# Varying a nanobody against ORF86

The target is ORF86 from Gammaproteobacteria, possibly just one domain of it: MSSCRVFEGRRYEVIFGSDVQRNGVYLELSDRTDAVIEILAEVFFYDEVGKVVFNTYKEGIPFQLIHWLVESATKEGWPITWPEL

The starting nanobody, numbered sequentially rather than by an antibody scheme: QVQLQESGGGLVQAGGSLRLSCAASGHTSNIHLTGWFRQAPGKEREFVGAILLRHGEISYADSVKDRFTISRDNAKNTVYLEMNNLKPEDTAVYYCAASSKGKVKLDDQDDYDYWGQGTQVTVSS

Predicted starting complex, target first:
């Protein structure tokens, strides 16, 4: 499933999917304004270990898009394992 | 590193069908795009079609639209090219290509950084 937002004249998508190779699920943020497709960032959940990582592929991503991506990941309700300090 | 292995090429009569496979191995988690290109004798290599793996978007060259179908099996790390109603002008070496780049145009061969060795498809009349 995907959702779209327009921000500063560009069209962005957040898509949800699964990745059998990494054994987990993800949300991926991309710029889909034109024929050149640019993948910006992802939140990936390794479901066997309960670990969530954030990967970026571009510098200077507007905060509003990162907030949207993280908010979308939070709504998934993934069980995150925190190490004790 | 990523390795790509094409299979399924061969000789087929005009009007027939073939299915090509592109199996990916190695560090494939960063592969975002898989494409098919072909090169006929005496011609430049040309775009056939591609799939944006995570998004699922598929694009085809106009010359093969409605005859060729791209699909995938994520469990096997394999992308397929189903070629139907084959014509003699489809005769070529078919290449599987993949990209780990974050910024790509699907029909631009320069945006693909991994290539298979190719598989011959020959369509006889």
């Amino acid at each position: 499933m995907s959702s779209c937002r327009v921000f500063e004249g560009r069209r962005y998508e957040v898509i949800f999917g699964s990745d059998v190779q990494r054994n987990g699920v993800y949300l991926e943020l991309s710029d889909r304004t034109d024929a050149v497709i640019e993948i910006l960032a992802e939140v990936f959940f390794y479901d066997e270990v309960g670990k969530v990582v954030f990967n970026t592929y571009k510098e200077g991503i507007p905060f509003q898009l990162i907030h949207w991506l993280v908010e979308s990941a939070t709504k998934e309700g993934w069980p995150i394992t925190w190490p004790e300090l | 590193q990523v390795q790509l292995q094409e299979s399924g090429g061969g000789l087929v009569q005009a009007g027939g069908s073939l299915r090509l496979s592109c199996a990916a191995s190695g560090h494939t988690s960063n592969i975002h795009l898989t494409g098919w290109f072909r090169q006929a004798p005496g011609k430049e290599r040309e775009f056939v079609g591609a799939i944006l793996l995570r998004h699922g978007e598929i694009s085809y060259a106009d010359s093969v639209k409605d005859r060729f179908t791209i699909s995938r099996d994520n469990a096997k790390n394999t992308v397929y090219l189903e070629m139907n109603n084959l014509k003699p002008e489809d005769t070529a070496v078919y290449y599987c290509a993949a990209s780990s780049k974050g910024k790509v145009k699907l029909d631009d061969q320069d945006d693909y950084d991994y290539w298979g060795q190719g598989t011959q498809v020959t369509v006889s009349s």

Every structure and binding outcome here is computed, not measured.

## K103R

Does the K103R variant bind the target more tightly than the starting design?

Prediction: No, less tightly.

Lys103, in the binder's CDR3 loop, rests against the target's Val36 and Glu38. Arginine keeps the positive charge, yet the variant cannot be placed reliably on the target, so no contacts explain the loss. Lysine stays.

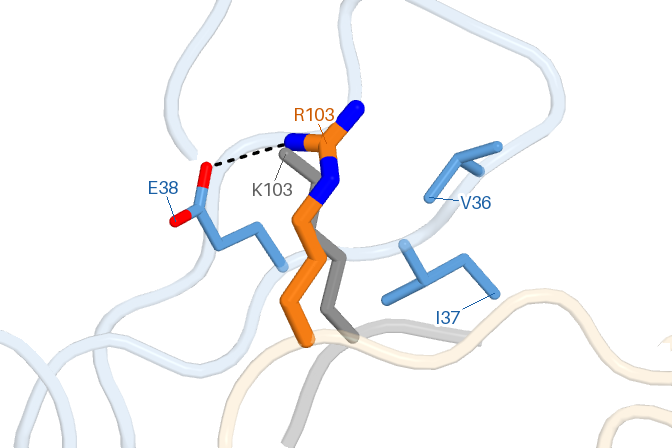
K103R near the target's Val36, Ile37 and Glu38, with the old side chain gray, the new one orange and target residues blue. The close-ups each come from a single predicted structure, whose polar contacts are dashed; some don't hold up in repeat predictions, and the text doesn't count them.

## I58L

With I58L, does the binder become less sticky toward the target?

Prediction: No, about equally sticky.

Neither isoleucine nor leucine at this CDR2 position makes lasting contact with the target, which probably explains the indifference. Isoleucine stays.

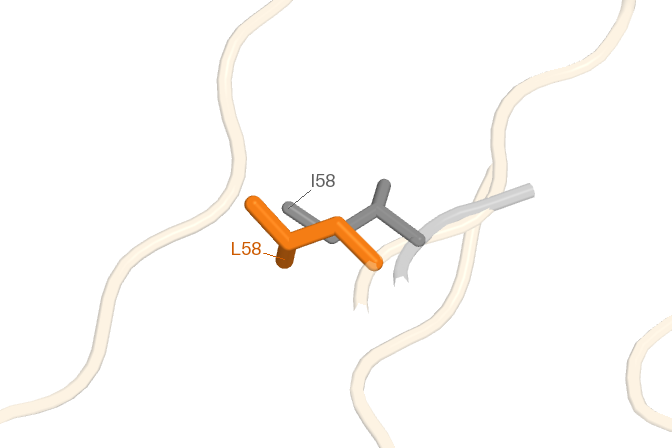
I58L, with no target residue close enough to draw.

## L52D

True or false: the L52D variant binds less tightly than the best design so far.

Prediction: True, far less tightly.

Leu52 in CDR2 lies against the target's Ile37. With aspartate, the modelled binding arrangement becomes uncertain. A charge that prefers water is plausibly a poor neighbour for that hydrophobic side chain. Leucine stays.

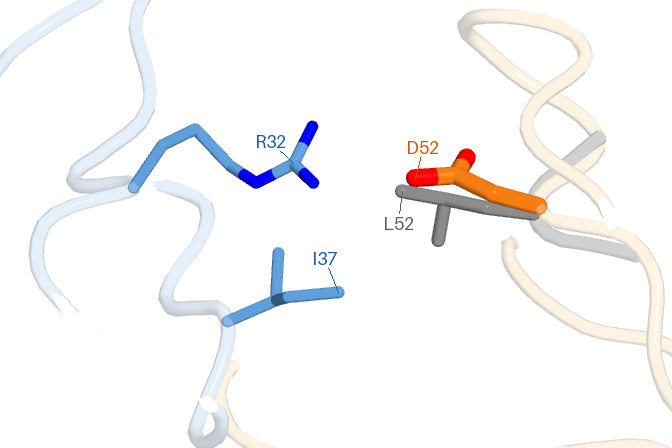
L52D laid onto the earlier design's pose, beside the target's Arg32 and Ile37.

## K103Y

Following K103Y, how does binding compare with the best design so far?

Prediction: It is much worse.

Tyrosine replaces the flexible, charged lysine beside the target's Val36 and Glu38, and no dependable complex emerges. A stiff, neutral ring may suit this acidic spot poorly. The change is dropped.

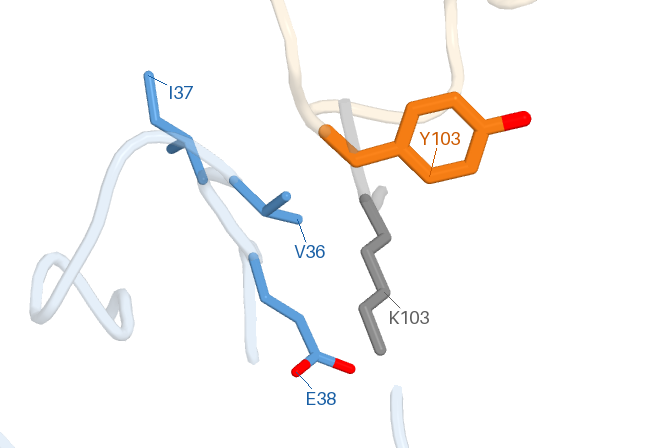
K103Y laid onto the earlier design's pose, near the target's Val36, Ile37 and Glu38.

## V104F

What happens to binding in the V104F variant?

Prediction: It likely goes up a lot.

Val104 in CDR3 forms a backbone-to-backbone hydrogen bond with the target's Ile37. Phenylalanine preserves it and adds side-chain contact with the target's Ile37 and Ile39. Covering these greasy residues seems to outweigh the loss of the binder's Leu52 contact with Ile37. This becomes the best design so far.

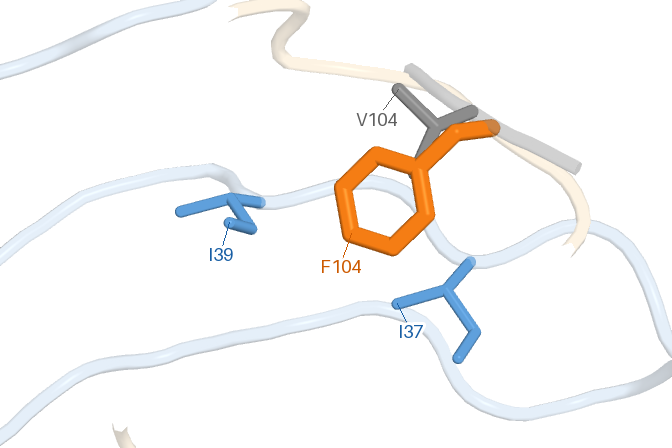
V104F with the target's Ile37 and Ile39.

## H32R

Is the H32R variant a downgrade from the best design so far?

Prediction: No, an upgrade.

The binder's His32, in CDR1, sits against the target's Ile39. Arginine keeps that contact and forms a salt bridge with the target's Glu28, while the binder's Leu52 returns to Ile37. A long side chain with a positive tip appears to serve both the hydrophobic and the acidic neighbour. H32R is carried forward with V104F.

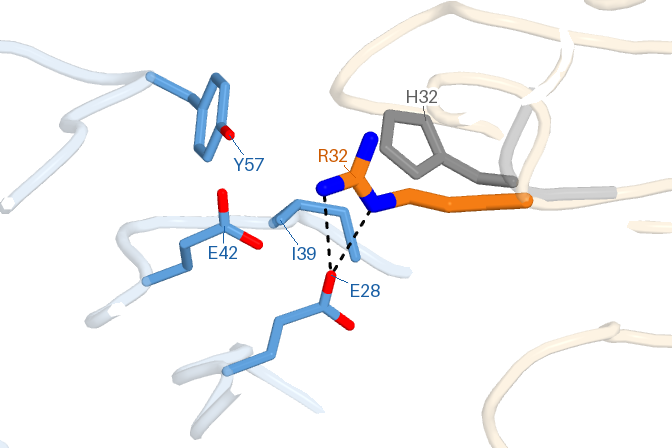
H32R among the target's Glu28, Ile39, Glu42 and Tyr57.

## K103R alongside V104F and H32R

Does K103R now give tighter binding than the best design so far?

Prediction: No, about as tight.

Arginine retains lysine's contacts with the target's Val36 and Glu38 and adds a salt bridge to Glu38, with no evident benefit. The same change hurt the starting design, so its effect seems to depend on the rest of the interface. Lysine stays.

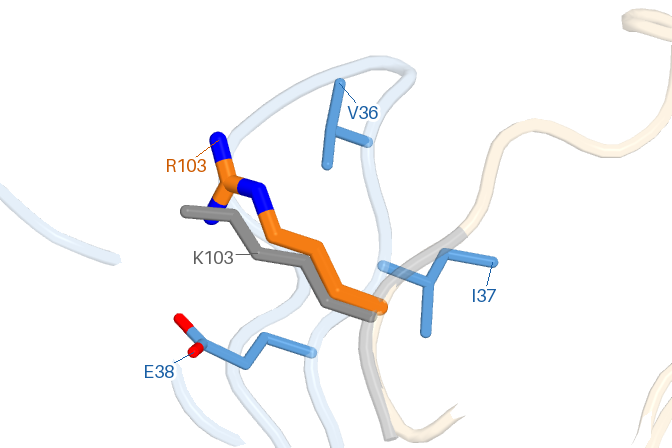
K103R beside the target's Val36, Ile37 and Glu38.

## G102T

Does G102T make the binder less sticky?

Prediction: No, it becomes stickier.

Gly102 in CDR3 hydrogen-bonds to the target's Ile39, backbone to backbone. Threonine holds that bond and also nestles against the target's Ile39 and Tyr57, probably filling space that glycine leaves empty. G102T joins V104F and H32R in the best design so far.

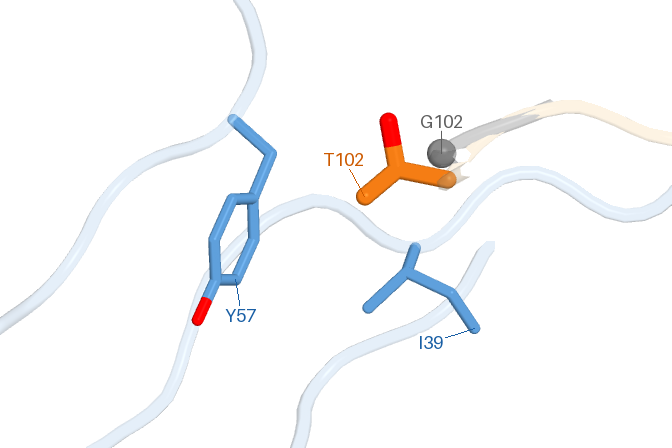
G102T with the target's Ile39 and Tyr57.

## F104L

True or false: the F104L variant binds less tightly than the best design so far.

Prediction: True, less tightly.

In the current design, Phe104 meets the target's Ile37 through both backbone and side chain. Leucine does likewise, and the binder's His55 even gains a hydrogen bond to the target's Ser30. These contacts don't explain the drop, though the broader ring may cover the surface better. Phenylalanine stays.

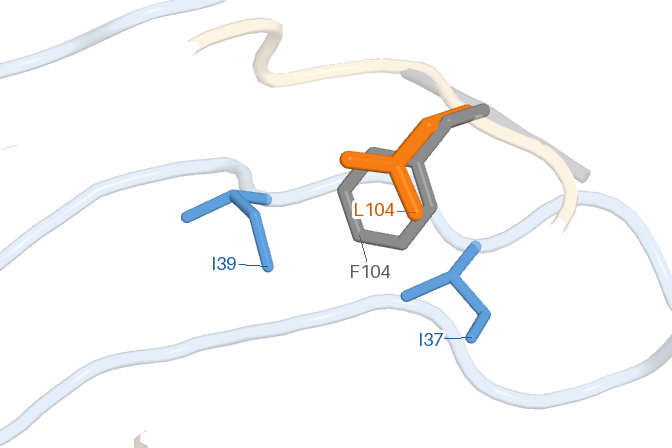
F104L near the target's Ile37 and Ile39.

## K105T

After K105T, how does the binder compare with the best design so far?

Prediction: It binds comparably.

Lysine and threonine both touch the target's Ala35 from this CDR3 position, suggesting that lysine's length and charge are dispensable. The binder's Ser29 gains hydrogen bonds to the target's Asp19 and Gln21, to no clear advantage. The change is not kept.

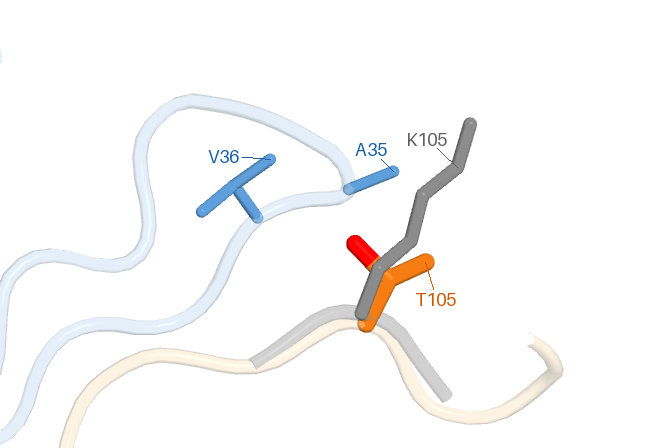
K105T beside the target's Ala35 and Val36.

## S29P

What does S29P do to binding?

Prediction: It likely stays put.

Ser29 in CDR1 makes a backbone hydrogen bond to the target's Gln21. Proline loses it and leans against the target's Arg22, while the binder's Arg54 gains a salt bridge to the target's Asp19. The losses and gains may cancel. Serine stays.

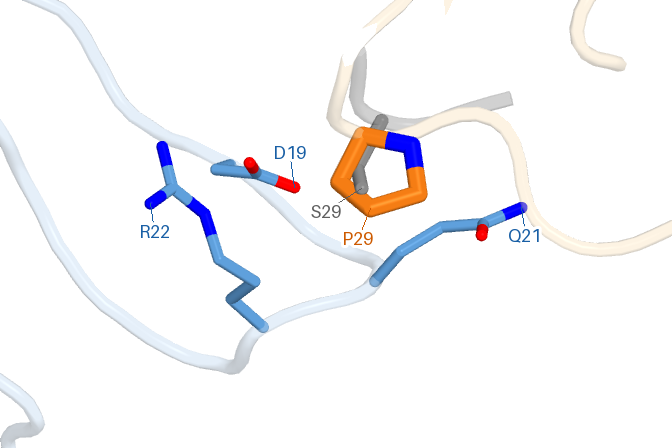
S29P near the target's Asp19, Gln21 and Arg22.

## S29T

Should the S29T variant count as a downgrade?

Prediction: No, essentially a lateral move.

Threonine keeps serine's backbone bond to the target's Gln21, adds side-chain hydrogen bonding there and touches the target's Arg22. Together with proline, this suggests a tolerant position where extra contacts earn little. Serine stays again.

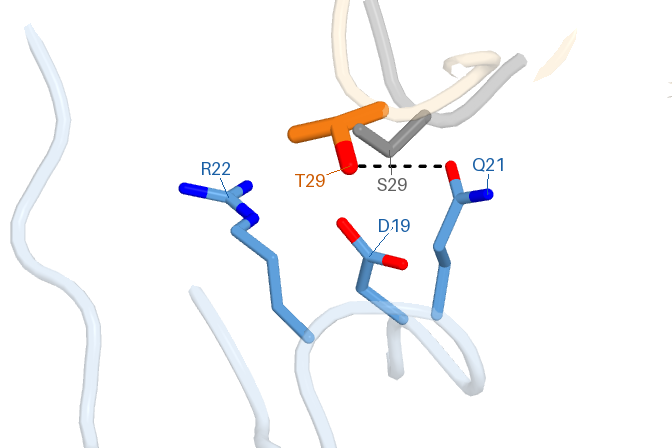
S29T with the target's Asp19, Gln21 and Arg22.

## R32S

Does the R32S variant bind more tightly than the best design so far?

Prediction: No, less tightly.

Shortening the binder's Arg32 to serine removes the salt bridge with the target's Glu28 and leaves only a glancing contact with its Ile39. The binder's Thr102 also stops resting against Ile39. As with histidine, the likely shortfall is reach and positive charge. Arginine stays.

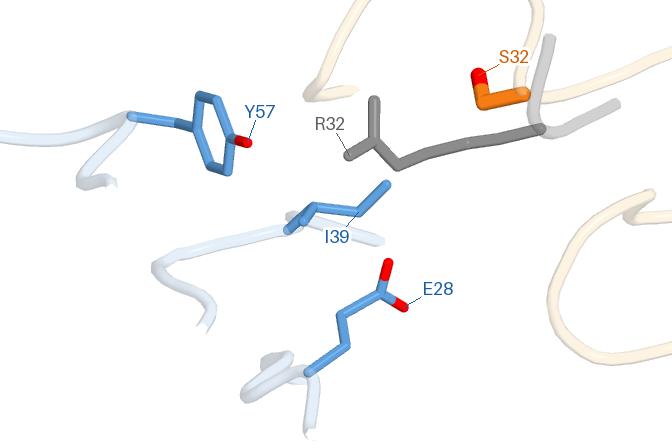
R32S near the target's Glu28, Ile39 and Tyr57.

## R54P

With R54P, is the binder less sticky?

Prediction: No, about equally sticky.

Arg54 in CDR2 forms salt bridges with the target's Glu28 and Glu42 and lies against its Tyr26, but sits near the target's like-charged Arg22. Proline gives up those charge interactions and settles against the target's Ile15, Phe16, Gly17 and Tyr26.

Elsewhere, the binder's Ser29 gains hydrogen bonds to the target's Asp19 and Gln21, its Arg32 comes close to Arg22, and its Thr102 loses side-chain contact with Ile39. New packing may offset the lost salt bridges, though so many shifts leave the cause uncertain. Arginine stays.

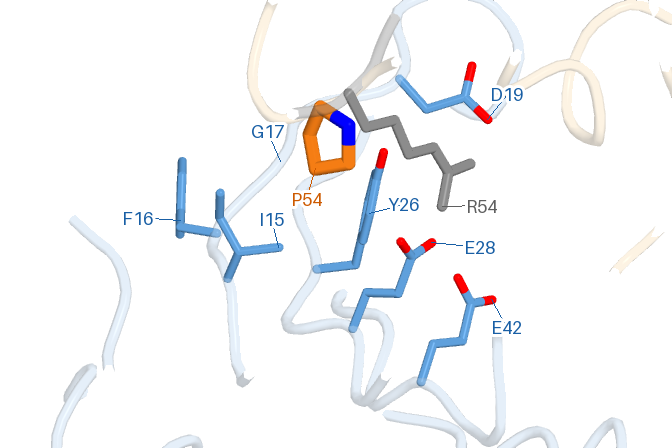
R54P among the target's Ile15, Phe16, Gly17, Asp19, Tyr26, Glu28 and Glu42.

## F104S

True or false: the F104S variant binds less tightly than the best design so far.

Prediction: True, and by a wide margin.

Serine keeps the backbone bond to the target's Ile37 but loses phenylalanine's side-chain contact with it. Valine, leucine and serine all keep that bond and all fall short, which points to the large hydrophobic ring as the advantage. Phenylalanine stays.

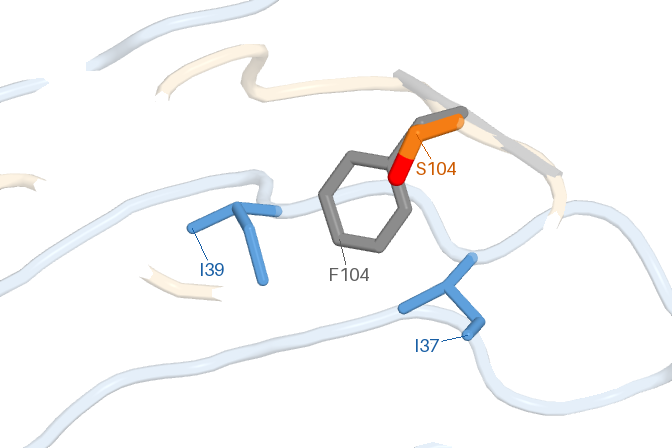
F104S near the target's Ile37 and Ile39.

## K103P

Following K103P, how does binding compare with the best design so far?

Prediction: It is far worse.

With proline replacing the lysine beside the target's Val36 and Glu38, the binder has no trustworthy placement. Proline removes the charge and constrains the backbone, which could disturb the hydrogen bonds made by the binder's neighbouring Thr102 and Phe104. Lysine stays.

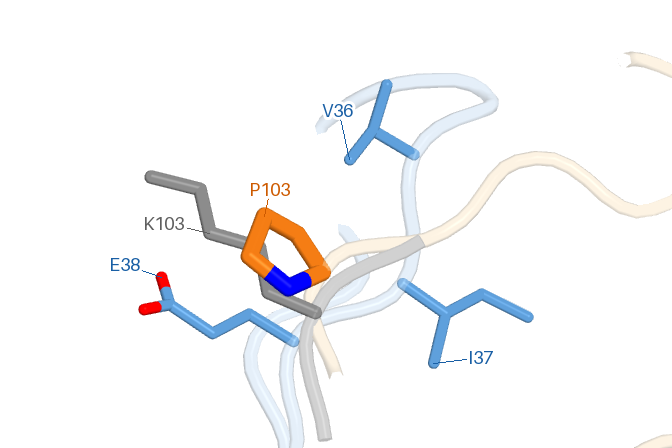
K103P near the target's Val36, Ile37 and Glu38.

## D108N

What happens to binding with D108N?

Prediction: It likely holds steady.

Neither aspartate nor asparagine at this CDR3 position engages the target consistently, so removing the charge appears to matter little. Aspartate stays.

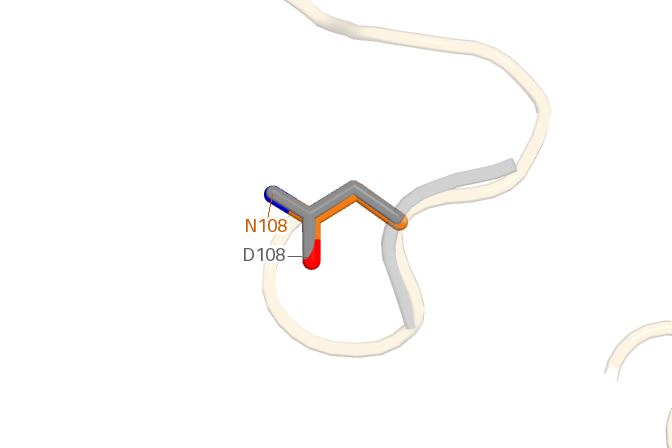
D108N, with no target residue near enough to show.

## The final design

The best design overall carries H32R, G102T and V104F. Its interface is modelled with confidence, and it is predicted to bind far better than the starting nanobody.

Its sequence: QVQLQESGGGLVQAGGSLRLSCAASGHTSNIRLTGWFRQAPGKEREFVGAILLRHGEISYADSVKDRFTISRDNAKNTVYLEMNNLKPEDTAVYYCAASSKTKFKLDDQDDYDYWGQGTQVTVSS

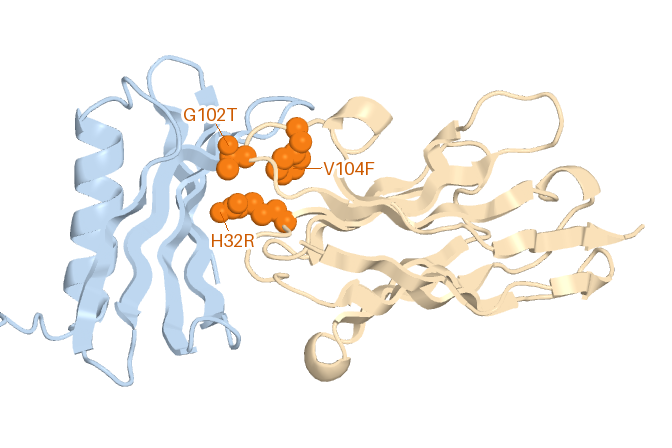
The whole final complex, with the target pale blue, the binder pale orange and the side chains that differ from the start as orange spheres.

## What ORF86 wants from a binder

The predictions favor a CDR3 that pairs its backbone with the target's Ile37 and Ile39 while covering their side chains. Among the residues tried, that means phenylalanine at binder position 104 and threonine at 102, which also reaches the target's Tyr57. Between them, position 103 favors a long, positive side chain beside the target's Glu38, with lysine the safer choice. In CDR1, position 32 favors arginine, spanning the target's Ile39 and Glu28.

Binder positions 29, 54, 58, 105 and 108 tolerate the changes tried. The final model also has the binder's Gly26 and Thr28 bonding to the target's Gln21, His55 to Glu13 and Glu57 to the target's Arg32, with the binder's Leu106 against Ile37, but those positions are untested.

The predictions argue against shrinking the binder's side chains at 32 or 104, putting tyrosine or proline at 103, or placing aspartate at 52 beside the target's hydrophobic Ile37.